A binder at this site has to cover nonpolar side chains without stranding the charged ones beside them, since burying a charge is costly unless a partner replaces the lost water. The target is an anticodon-binding domain-containing protein from Rhodobacterales, possibly just one domain of it, and the binder is a nanobody. All structures and effects on binding described here come from computer prediction, not from experiments.

Target: MAQMTAALVREQGVTFAVVIVKNHVVQSQQQSTATIRAVSASLGCPLVVLMGETNKQLRGNRSDVVRFVANLNPARLPWKKWTV

Starting nanobody: QVQLQESGGGLVQAGGSLRLSCAASGGIDDDYIMAWFRQAPGKAREFAAGIVLEFGFTDYEDSVKGRFTISRDNAKNTMYLQMNSLKPEDTAVYYCAAVDLTRTGGILSSDGYDYWGKGTQVTVSS

The two are predicted to dock like this:
């Protein structure tokens, strides 16, 4: 069973997922795009923001959601470990 | 099974400092969220500070920001709350709490925590 640490968030009618990934994933456009697609399918959530595990760099498939997440304290996200 | 034990409470003058410790046993690892809650006499137990252990994300209740610092030692069995610039309003019983990431709904609500210490009294005199 694969596991991921993610937070499903609903804000002002928009539902999105924030997912923790290794730093190198967010540093590569190709790896980010593939990971966003896989995570979206696994969680059933079309809007995804990836967050680098230690560098906290963000990549996502909708820029306004990425900016929203960039302004949050990540501790307040509802982190949960998911088995997929 | 997880057991939590607080220490470091006591009587201190306003403006002083205390460091609380929460010793964990029974299998706490990086897959936990840990927090400090406090309960003043006649009031509800309220979030003070919390940490998502795997990533080191921290948050604080507004009235303690800049004065309290939550941290964890390198041995991974003890969480600390450094409390500086203490005020009489900080007088409370302080509780350590923990929950596994597979069970959590977030850091802030006391209802989301499975494991609790017995509490340690902090009294700040003017």
């Amino acid at each position: 069973m694969a596991q991921m640490t993610a937070a499903l968030v609903r804000e002002q009618g928009v539902t999105f997922a924030v997912v923790i990934v290794k730093n190198h994933v967010v540093q590569s456009q190709q790896q980010s795009t593939a990971t966003i697609r896989a995570v979206s399918a696994s969680l059933g959530c079309p809007l995804v923001v990836l967050m680098g595990e230690t560098n906290k760099q963000l990549r996502g498939n909708r820029s306004d959601v990425v900016r929203f997440v960039a302004n949050l304290n990540p501790a307040r996200l509802p982190w949960k470990k998911w088995t997929v | 099974q997880v057991q939590l034990q607080e220490s470091g409470g006591g009587l201190v003058q306003a403006g002083g400092s205390l460091r609380l410790s929460c010793a964990a046993s029974g299998g706490i690892d990086d897959d936990y969220i840990m927090a400090w809650f406090r309960q003043a006499p006649g009031k509800a137990r309220e979030f003070a500070a919390g940490i998502v252990l795997e990533f080191g994300f921290t948050d604080y209740e507004d009235s303690v920001k800049g004065r309290f610092t939550i941290s964890r030692d390198n041995a991974k069995n003890t969480m600390y709350l450094q409390m500086n610039s203490l005020k009489p309003e900080d007088t409370a019983v302080y509780y350590c709490a923990a929950v596994d990431l597979t069970r959590t709904g977030g850091i802030l609500s006391s209802d989301g925590y499975d494991y609790w210490g017995k509490g340690t009294q902090v009294t700040v005199s003017s």

Numbering runs sequentially along each chain and follows no antibody scheme. CDR1, CDR2 and CDR3 are the nanobody's binding loops. Each mutant is made from, and compared with, the incumbent: the best design so far, initially the starting nanobody.

## Mutant 1

What does F55T, in CDR2, do to binding?

Result: It is predicted to be strongly deleterious. The binder's Phe55 rests against the target's Thr5, Ile20 and Glu53, whereas the mutant has no reliable docked position. Threonine is probably too short and polar to cover Ile20 as the ring does.

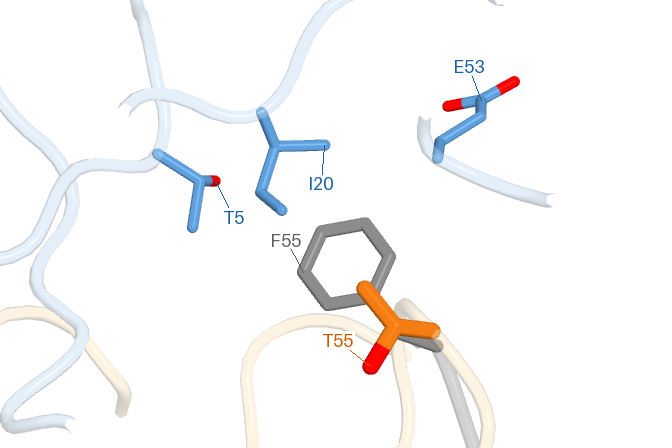
F55T near target Thr5, Ile20 and Glu53, with the old side chain gray, the new one orange and target residues blue. The close-ups each come from a single predicted structure, whose polar contacts are dashed; only those that persist from model to model count as bonds in the text.

## Mutant 2

How does the CDR2 pair F55L/D59R fare?

Result: A much weaker binder is expected, and its placement is uncertain. In the incumbent, Asp59 hydrogen-bonds to target Asn73 and forms a salt bridge with target Arg76. Arginine would turn that attraction into repulsion, although this mutant alone cannot separate its effect from that of Leu55.

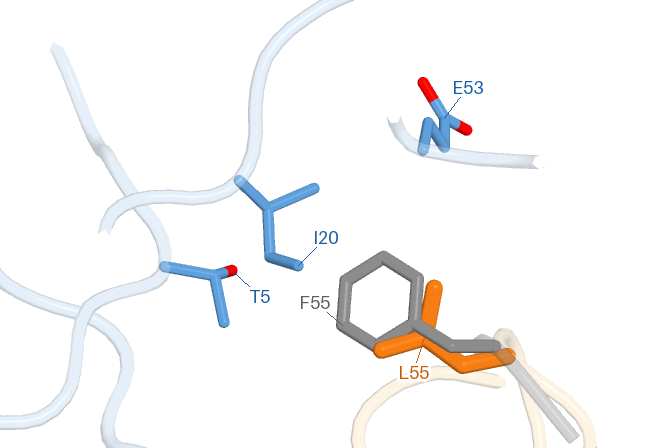
F55L laid onto the earlier design's pose, near target Thr5, Ile20 and Glu53.

## Mutant 3

What follows from L101A, in CDR3?

Result: The edit is predicted to be highly deleterious. Binder Leu101 lies against target Trp79, and its backbone hydrogen-bonds to that of target Lys81. Alanine has the same backbone groups, yet no dependable complex emerges, suggesting that the side chain's packing helps hold the loop in place.

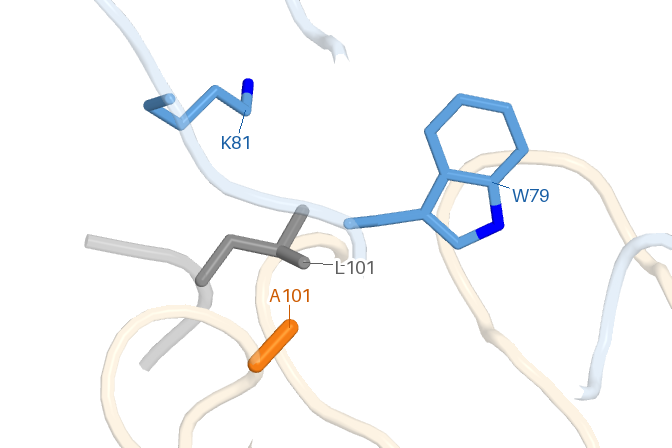
L101A beside target Trp79 and Lys81.

## Mutant 4

What happens with F55L alone?

Result: It is predicted to be beneficial and becomes the incumbent. Leu55 keeps the contact with target Ile20 and trades Thr5 and Glu53 for Trp79. The binder's Val52 now meets Trp79 too, and its Glu54 hydrogen-bonds to Thr5. A smaller hydrophobic group apparently lets CDR2 settle more snugly. This also points to D59R as the harmful edit in mutant 2.

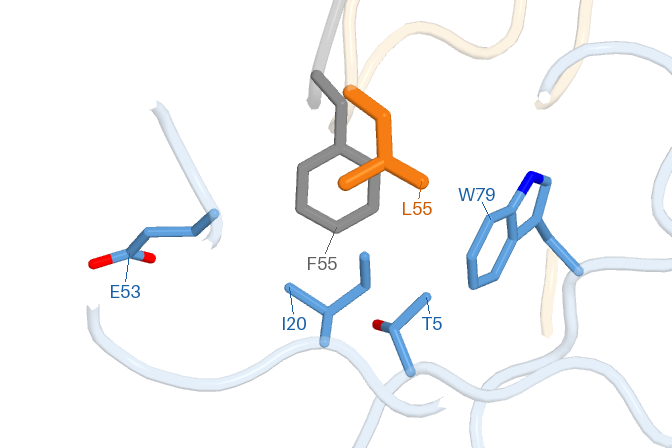
F55L among target Thr5, Ile20, Glu53 and Trp79.

## Mutant 5

How does L55I/F57R, both in CDR2, compare?

Result: The prediction is a far weaker binder, with no trustworthy pose. Binder Phe57 is a hub, touching target Met51, Lys56, Pro74, Ala75 and Trp79. Arginine would bring positive charge into this largely nonpolar patch, close to a lysine. Isoleucine also changes the shape at position 55, so either edit may contribute.

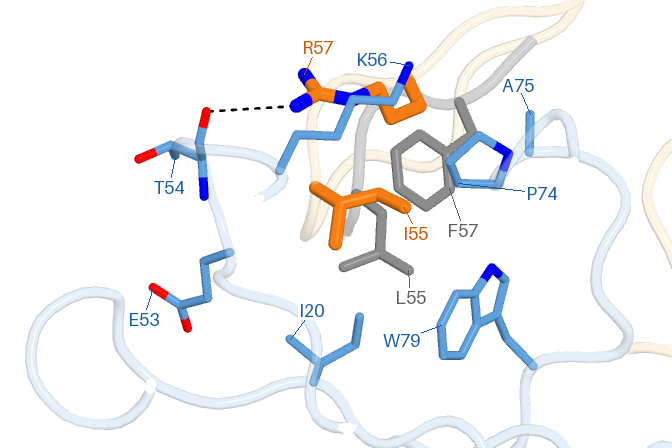
L55I/F57R near target Ile20, Lys56, Pro74, Ala75 and Trp79.

## Mutant 6

What comes of L55V/G105P, spanning CDR2 and CDR3?

Result: The pair is predicted to be deleterious. Val55 touches target Ile20 and Glu53 but no longer Trp79. Pro105 packs against target Pro78, which glycine only grazed, and binder Phe57 gains Ile20. Valine's shorter reach or proline's rigid backbone may outweigh those gains.

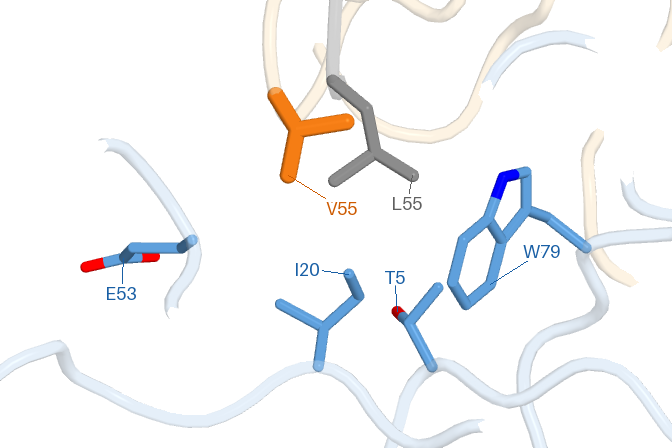
L55V near target Thr5, Ile20, Glu53 and Trp79.

## Mutant 7

What is the effect of E54D/L55V/G106T, across the same two loops?

Result: This mutant is expected to bind much more weakly, and it docks unreliably. Binder Glu54 links target Thr5 and Lys81 through a hydrogen bond and a salt bridge, a span that aspartate may be too short for. Gly106 only skims target Pro78. Mutant 6 still docks with Val55, so E54D or G106T probably adds to the damage.

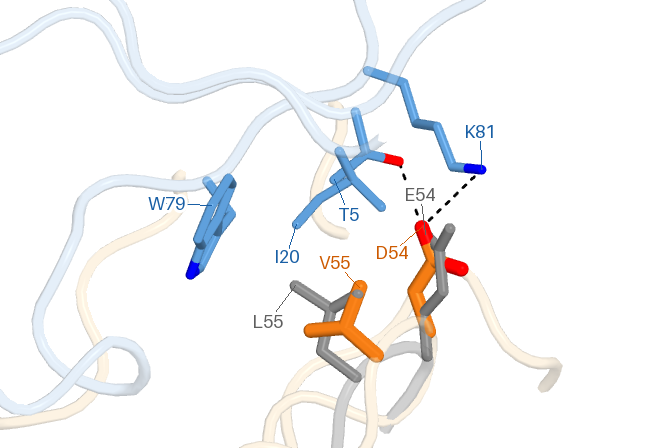
E54D and L55V near target Thr5, Ile20, Trp79 and Lys81.

## Mutant 8

How does I33M, in CDR1, affect the design?

Result: A weaker binder is expected. Neither isoleucine nor methionine at this position makes lasting contact with the target, so the contacts offer no explanation. An indirect effect on loop shape is possible.

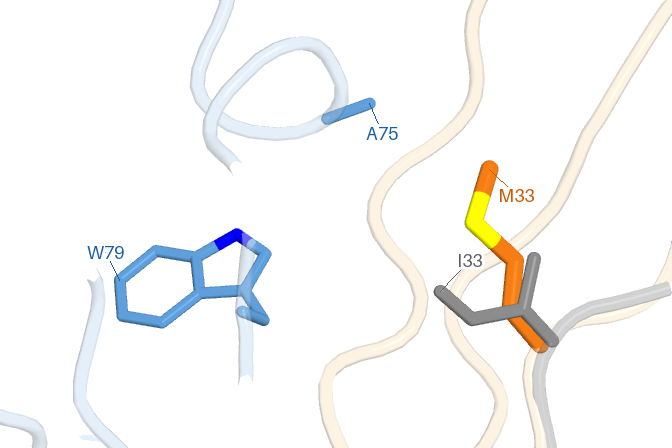
I33M with target Ala75 and Trp79.

## Mutant 9

What does the CDR2 triple V52T/F57A/D59E do?

Result: It is predicted to be severely deleterious, leaving no well-defined complex. Thr52 puts a hydroxyl where valine meets target Trp79, Ala57 removes the central ring, and Glu59 lengthens the acid serving target Asn73 and Arg76. Losing the ring is a plausible main cause, but no edit is isolated.

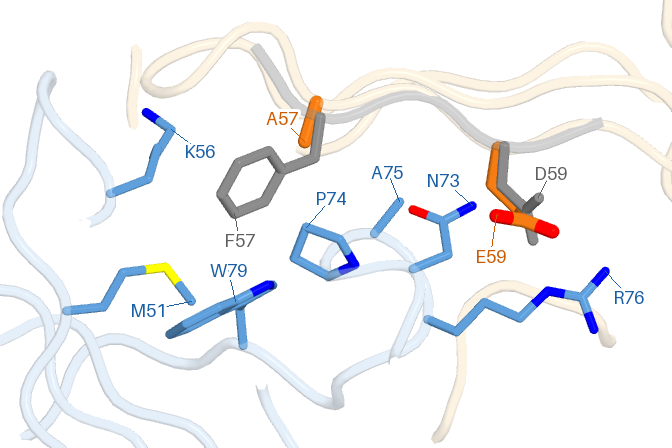
F57A and D59E laid onto the earlier design's pose, near target Met51, Asn73, Arg76 and Trp79.

## Mutant 10

How does F57Y/D59Q fare in the same loop?

Result: Binding is expected to be far weaker, with no convincing pose. Tyr57 adds a hydroxyl that may not fit the patch around target Met51 and Trp79. Gln59 can hydrogen-bond but lacks the charge for a salt bridge with target Arg76. At least one of these modest chemical changes is poorly tolerated.

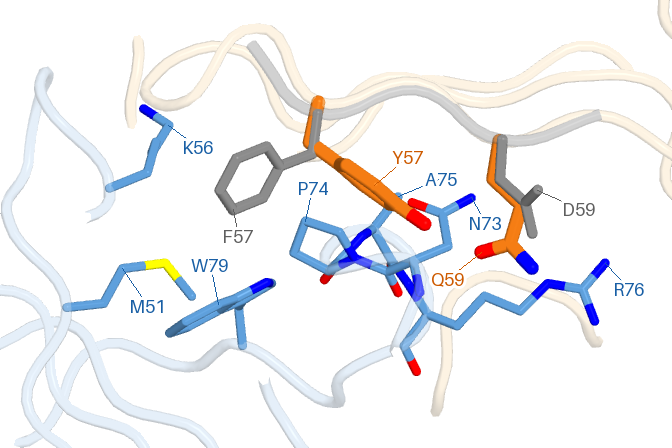
F57Y/D59Q laid onto the earlier design's pose, near target Met51, Asn73, Arg76 and Trp79.

## Mutant 11

What happens with V52M, in CDR2?

Result: The edit is predicted to be deleterious. Binder Val52 sits against target Trp79, while the methionine version cannot be placed with confidence. Both residues are nonpolar, so the longer chain may simply fit the space less well.

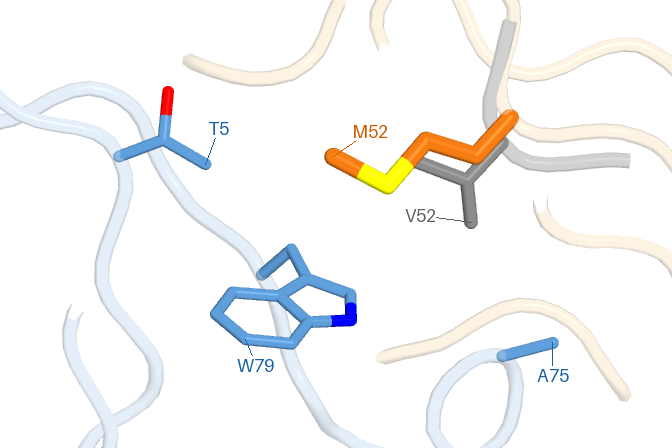
V52M near target Thr5, Ala75 and Trp79.

## Mutant 12

How does T102S/L108Y, both in CDR3, compare?

Result: It is expected to be a stronger binder and takes over as the incumbent. Position 102 still only brushes target Lys80 and Lys81. Tyr108 lies against target Arg76, as leucine did, while binder Asp59 loses its packing there. An aromatic ring can interact favorably with arginine, but the gain cannot be assigned to either edit.

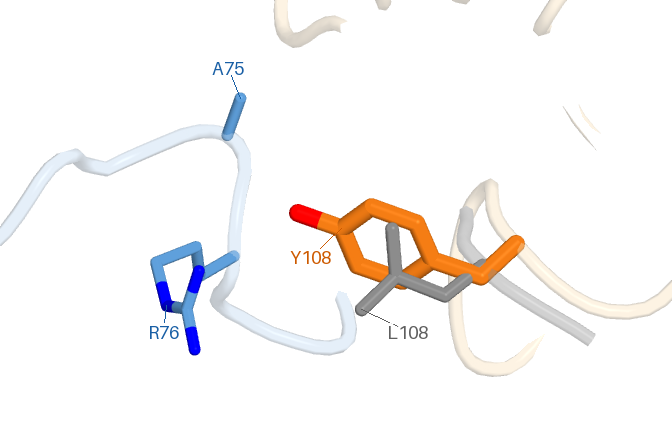
L108Y beside target Ala75 and Arg76.

## Mutant 13

What follows from Y108F?

Result: The prediction is strongly deleterious. Phe108 still rests on target Arg76, and the only contact lost is binder Glu54's packing against target Thr5. Removing the hydroxyl matters more than these contacts explain. Position 108 may prefer a polar tip.

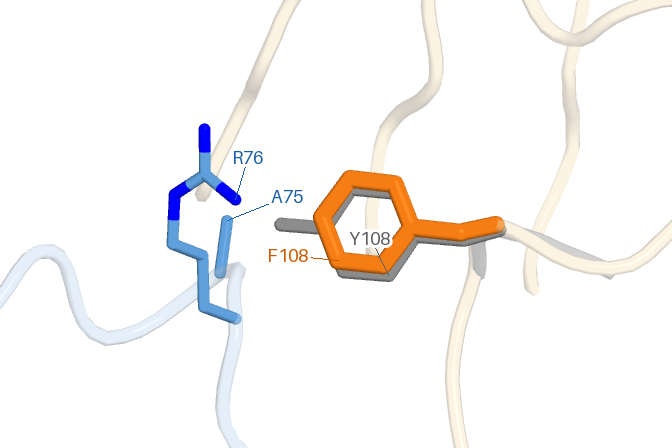
Y108F beside target Ala75 and Arg76.

## Mutant 14

What does L101V do in CDR3?

Result: A much weaker binder is expected, with its position unresolved. Leu101 in the incumbent touches target Trp79, Lys80 and Lys81 and pairs with the Lys81 backbone. Valine, like alanine earlier, is shorter, which suggests that this position needs leucine's reach as well as its hydrophobicity.

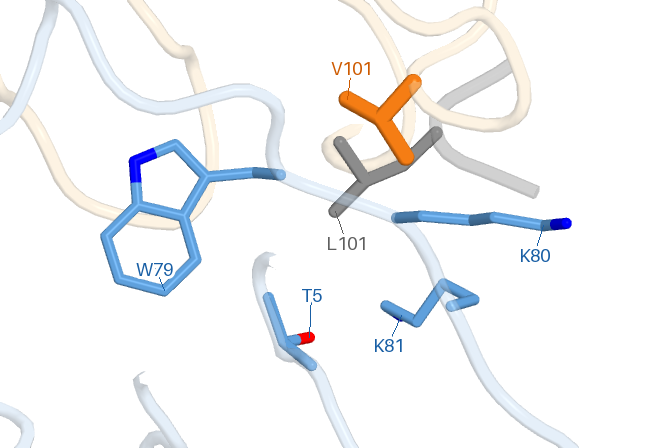
L101V near target Thr5, Trp79, Lys80 and Lys81.

## Mutant 15

What is the effect of the CDR3 pair G106L/Y108R?

Result: It is predicted to be beneficial, making this the new incumbent. Binder Leu106 and Thr104 now pack against target Pro78, Val52 gains Ala75, and Asp59 regains its packing with Arg76. Packing between Glu54 and target Thr5, and between Leu101 and target Lys81, is lost. Arg108 sits near the like-charged target Arg76, so better nonpolar coverage may offset some repulsion, though neither edit is tested alone.

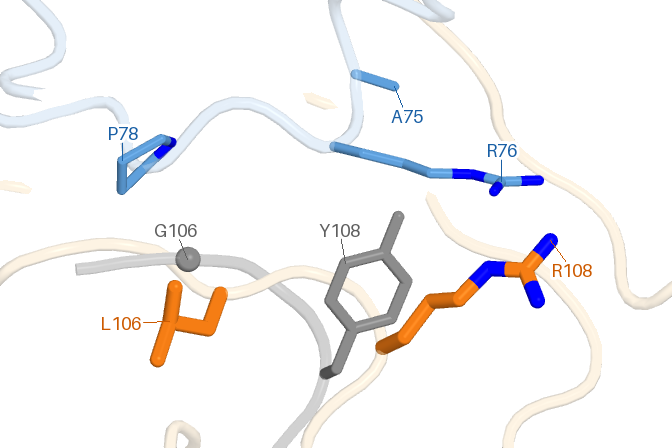
G106L/Y108R near target Ala75, Arg76 and Pro78.

## Mutant 16

How does V52W/L55Y, in CDR2, fare?

Result: This mutant is expected to bind more weakly. Trp52 reaches target Thr5, Ile20 and Trp79 but leaves Ala75, while Tyr55 keeps Ile20 and swaps Trp79 for Glu53. Binder Phe57 exchanges Met51 for Ile20, Glu54 loses its hydrogen bond to Thr5, and Leu101 comes off Trp79. The two large rings seem to displace their neighbors.

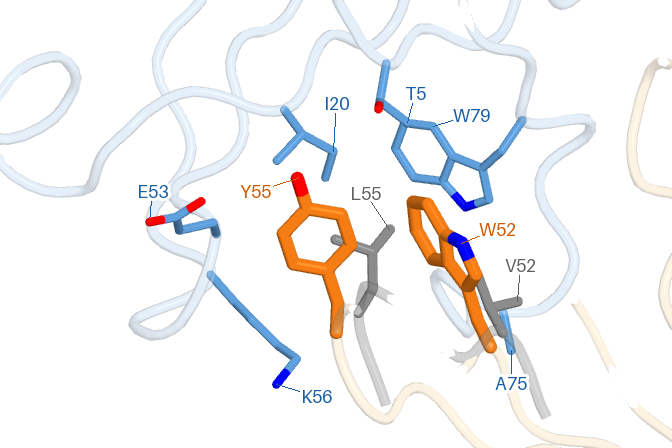
V52W/L55Y among target Thr5, Ile20, Glu53, Ala75 and Trp79.

## Mutant 17

What comes of D29N/D100S/R103K, across CDR1 and CDR3?

Result: The trio is predicted to be beneficial and replaces the incumbent. Binder positions 29 and 100 have no persistent target contact before or after, and Lys103, like the arginine before it, only grazes target Trp79 and Lys80. The contacts do not explain the gain, which might reflect loop conformation or the removal of two negative charges.

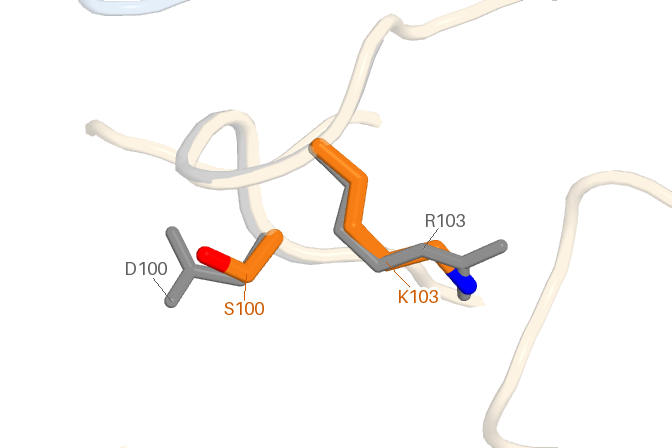
D100S and R103K, with no target residue close enough to be drawn.

## Mutant 18

What happens with I107P, in CDR3?

Result: It is predicted to be highly deleterious. Binder Ile107 covers target Ala75 and Arg76, whereas proline holds no steady contact. Leu106 picks up Ala75, but Val52 leaves Trp79, Thr104 leaves Pro78, and Leu101 loses its backbone bond to Lys81. Such widespread losses suggest that proline distorts the loop.

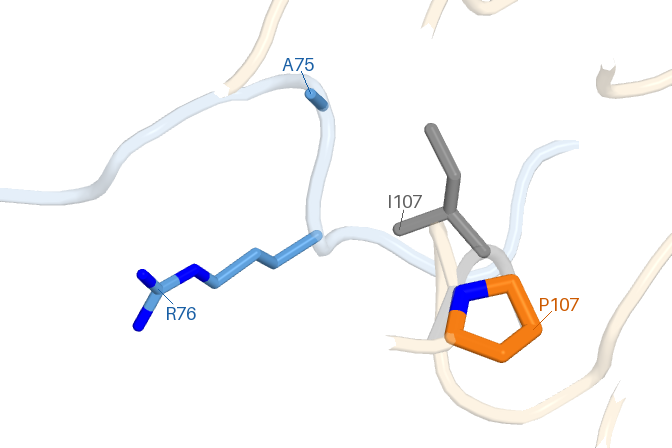
I107P beside target Ala75 and Arg76.

## Mutant 19

How does the CDR3 pair S102N/L106V compare?

Result: It is predicted to be neutral, so the incumbent stays. Asn102 touches target Lys80 as lightly as serine does, and Val106 gives up leucine's contact with target Pro78. That contact appears dispensable here, unless Asn102 compensates for it.

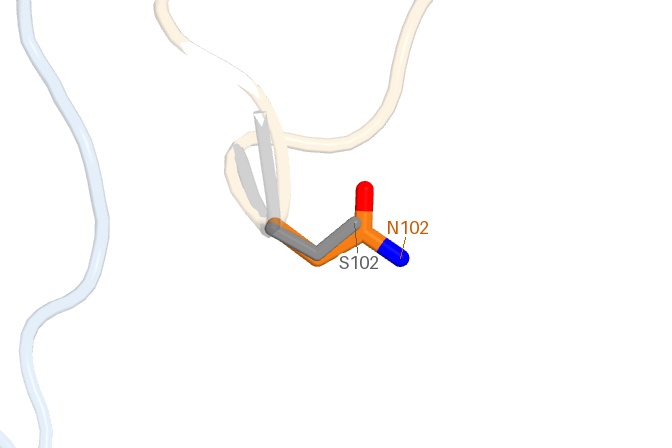
S102N, with no target residue close enough to be drawn.

## What the target wants

The best design overall is mutant 17, which carries D29N/F55L/D100S/T102S/R103K/G106L/L108R relative to the start. It has a confidently modelled interface and is expected to be a much stronger binder than the starting nanobody.

Final nanobody: QVQLQESGGGLVQAGGSLRLSCAASGGINDDYIMAWFRQAPGKAREFAAGIVLELGFTDYEDSVKGRFTISRDNAKNTMYLQMNSLKPEDTAVYYCAAVSLSKTGLIRSSDGYDYWGKGTQVTVSS

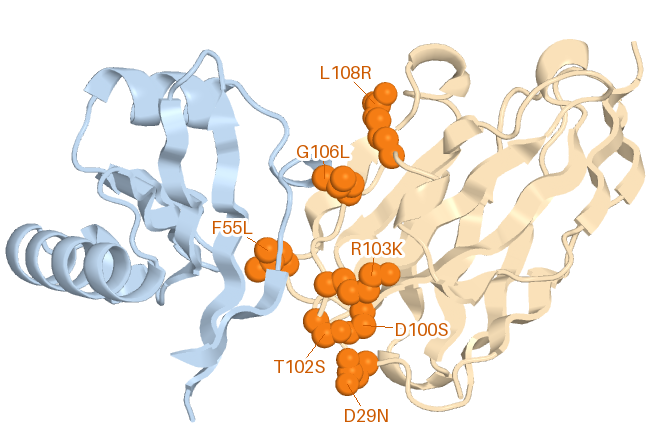
The final complex, with the target pale blue, the binder pale orange and the side chains that differ from the start as orange spheres.

The predictions favor a closely fitted nonpolar core around target Trp79. The binder supplies a compact valine at 52, a leucine at 55 that also covers target Ile20, a phenylalanine at 57 facing Met51, Pro74 and Ala75, and a full-length leucine at 101. Binder Ile107 extends this surface over target Ala75 and Arg76. The evidence for Phe57 is less direct, since it is only ever changed alongside other residues.

Around that core, the favored design places acids against the target's basic residues: Asp31 and Glu54 with Lys81, and Asp59 with Arg76. Glu54 and Asp59 also hydrogen-bond to target Thr5 and Asn73, respectively, while the binder backbone at 58, 101 and 105 bonds to target Asn73, Lys81 and Trp79. Positions 102 and 106 appear more forgiving, and the successful edits at 108 introduce long side chains with polar tips.

The predictions argue against shortening Leu101, enlarging Val52, or putting threonine at 55, positive charge at 59, proline at 107 or phenylalanine at 108. Added contacts alone do not make a design better here, and what seems to count is keeping the fit around Trp79 together with the polar bonds that surround it.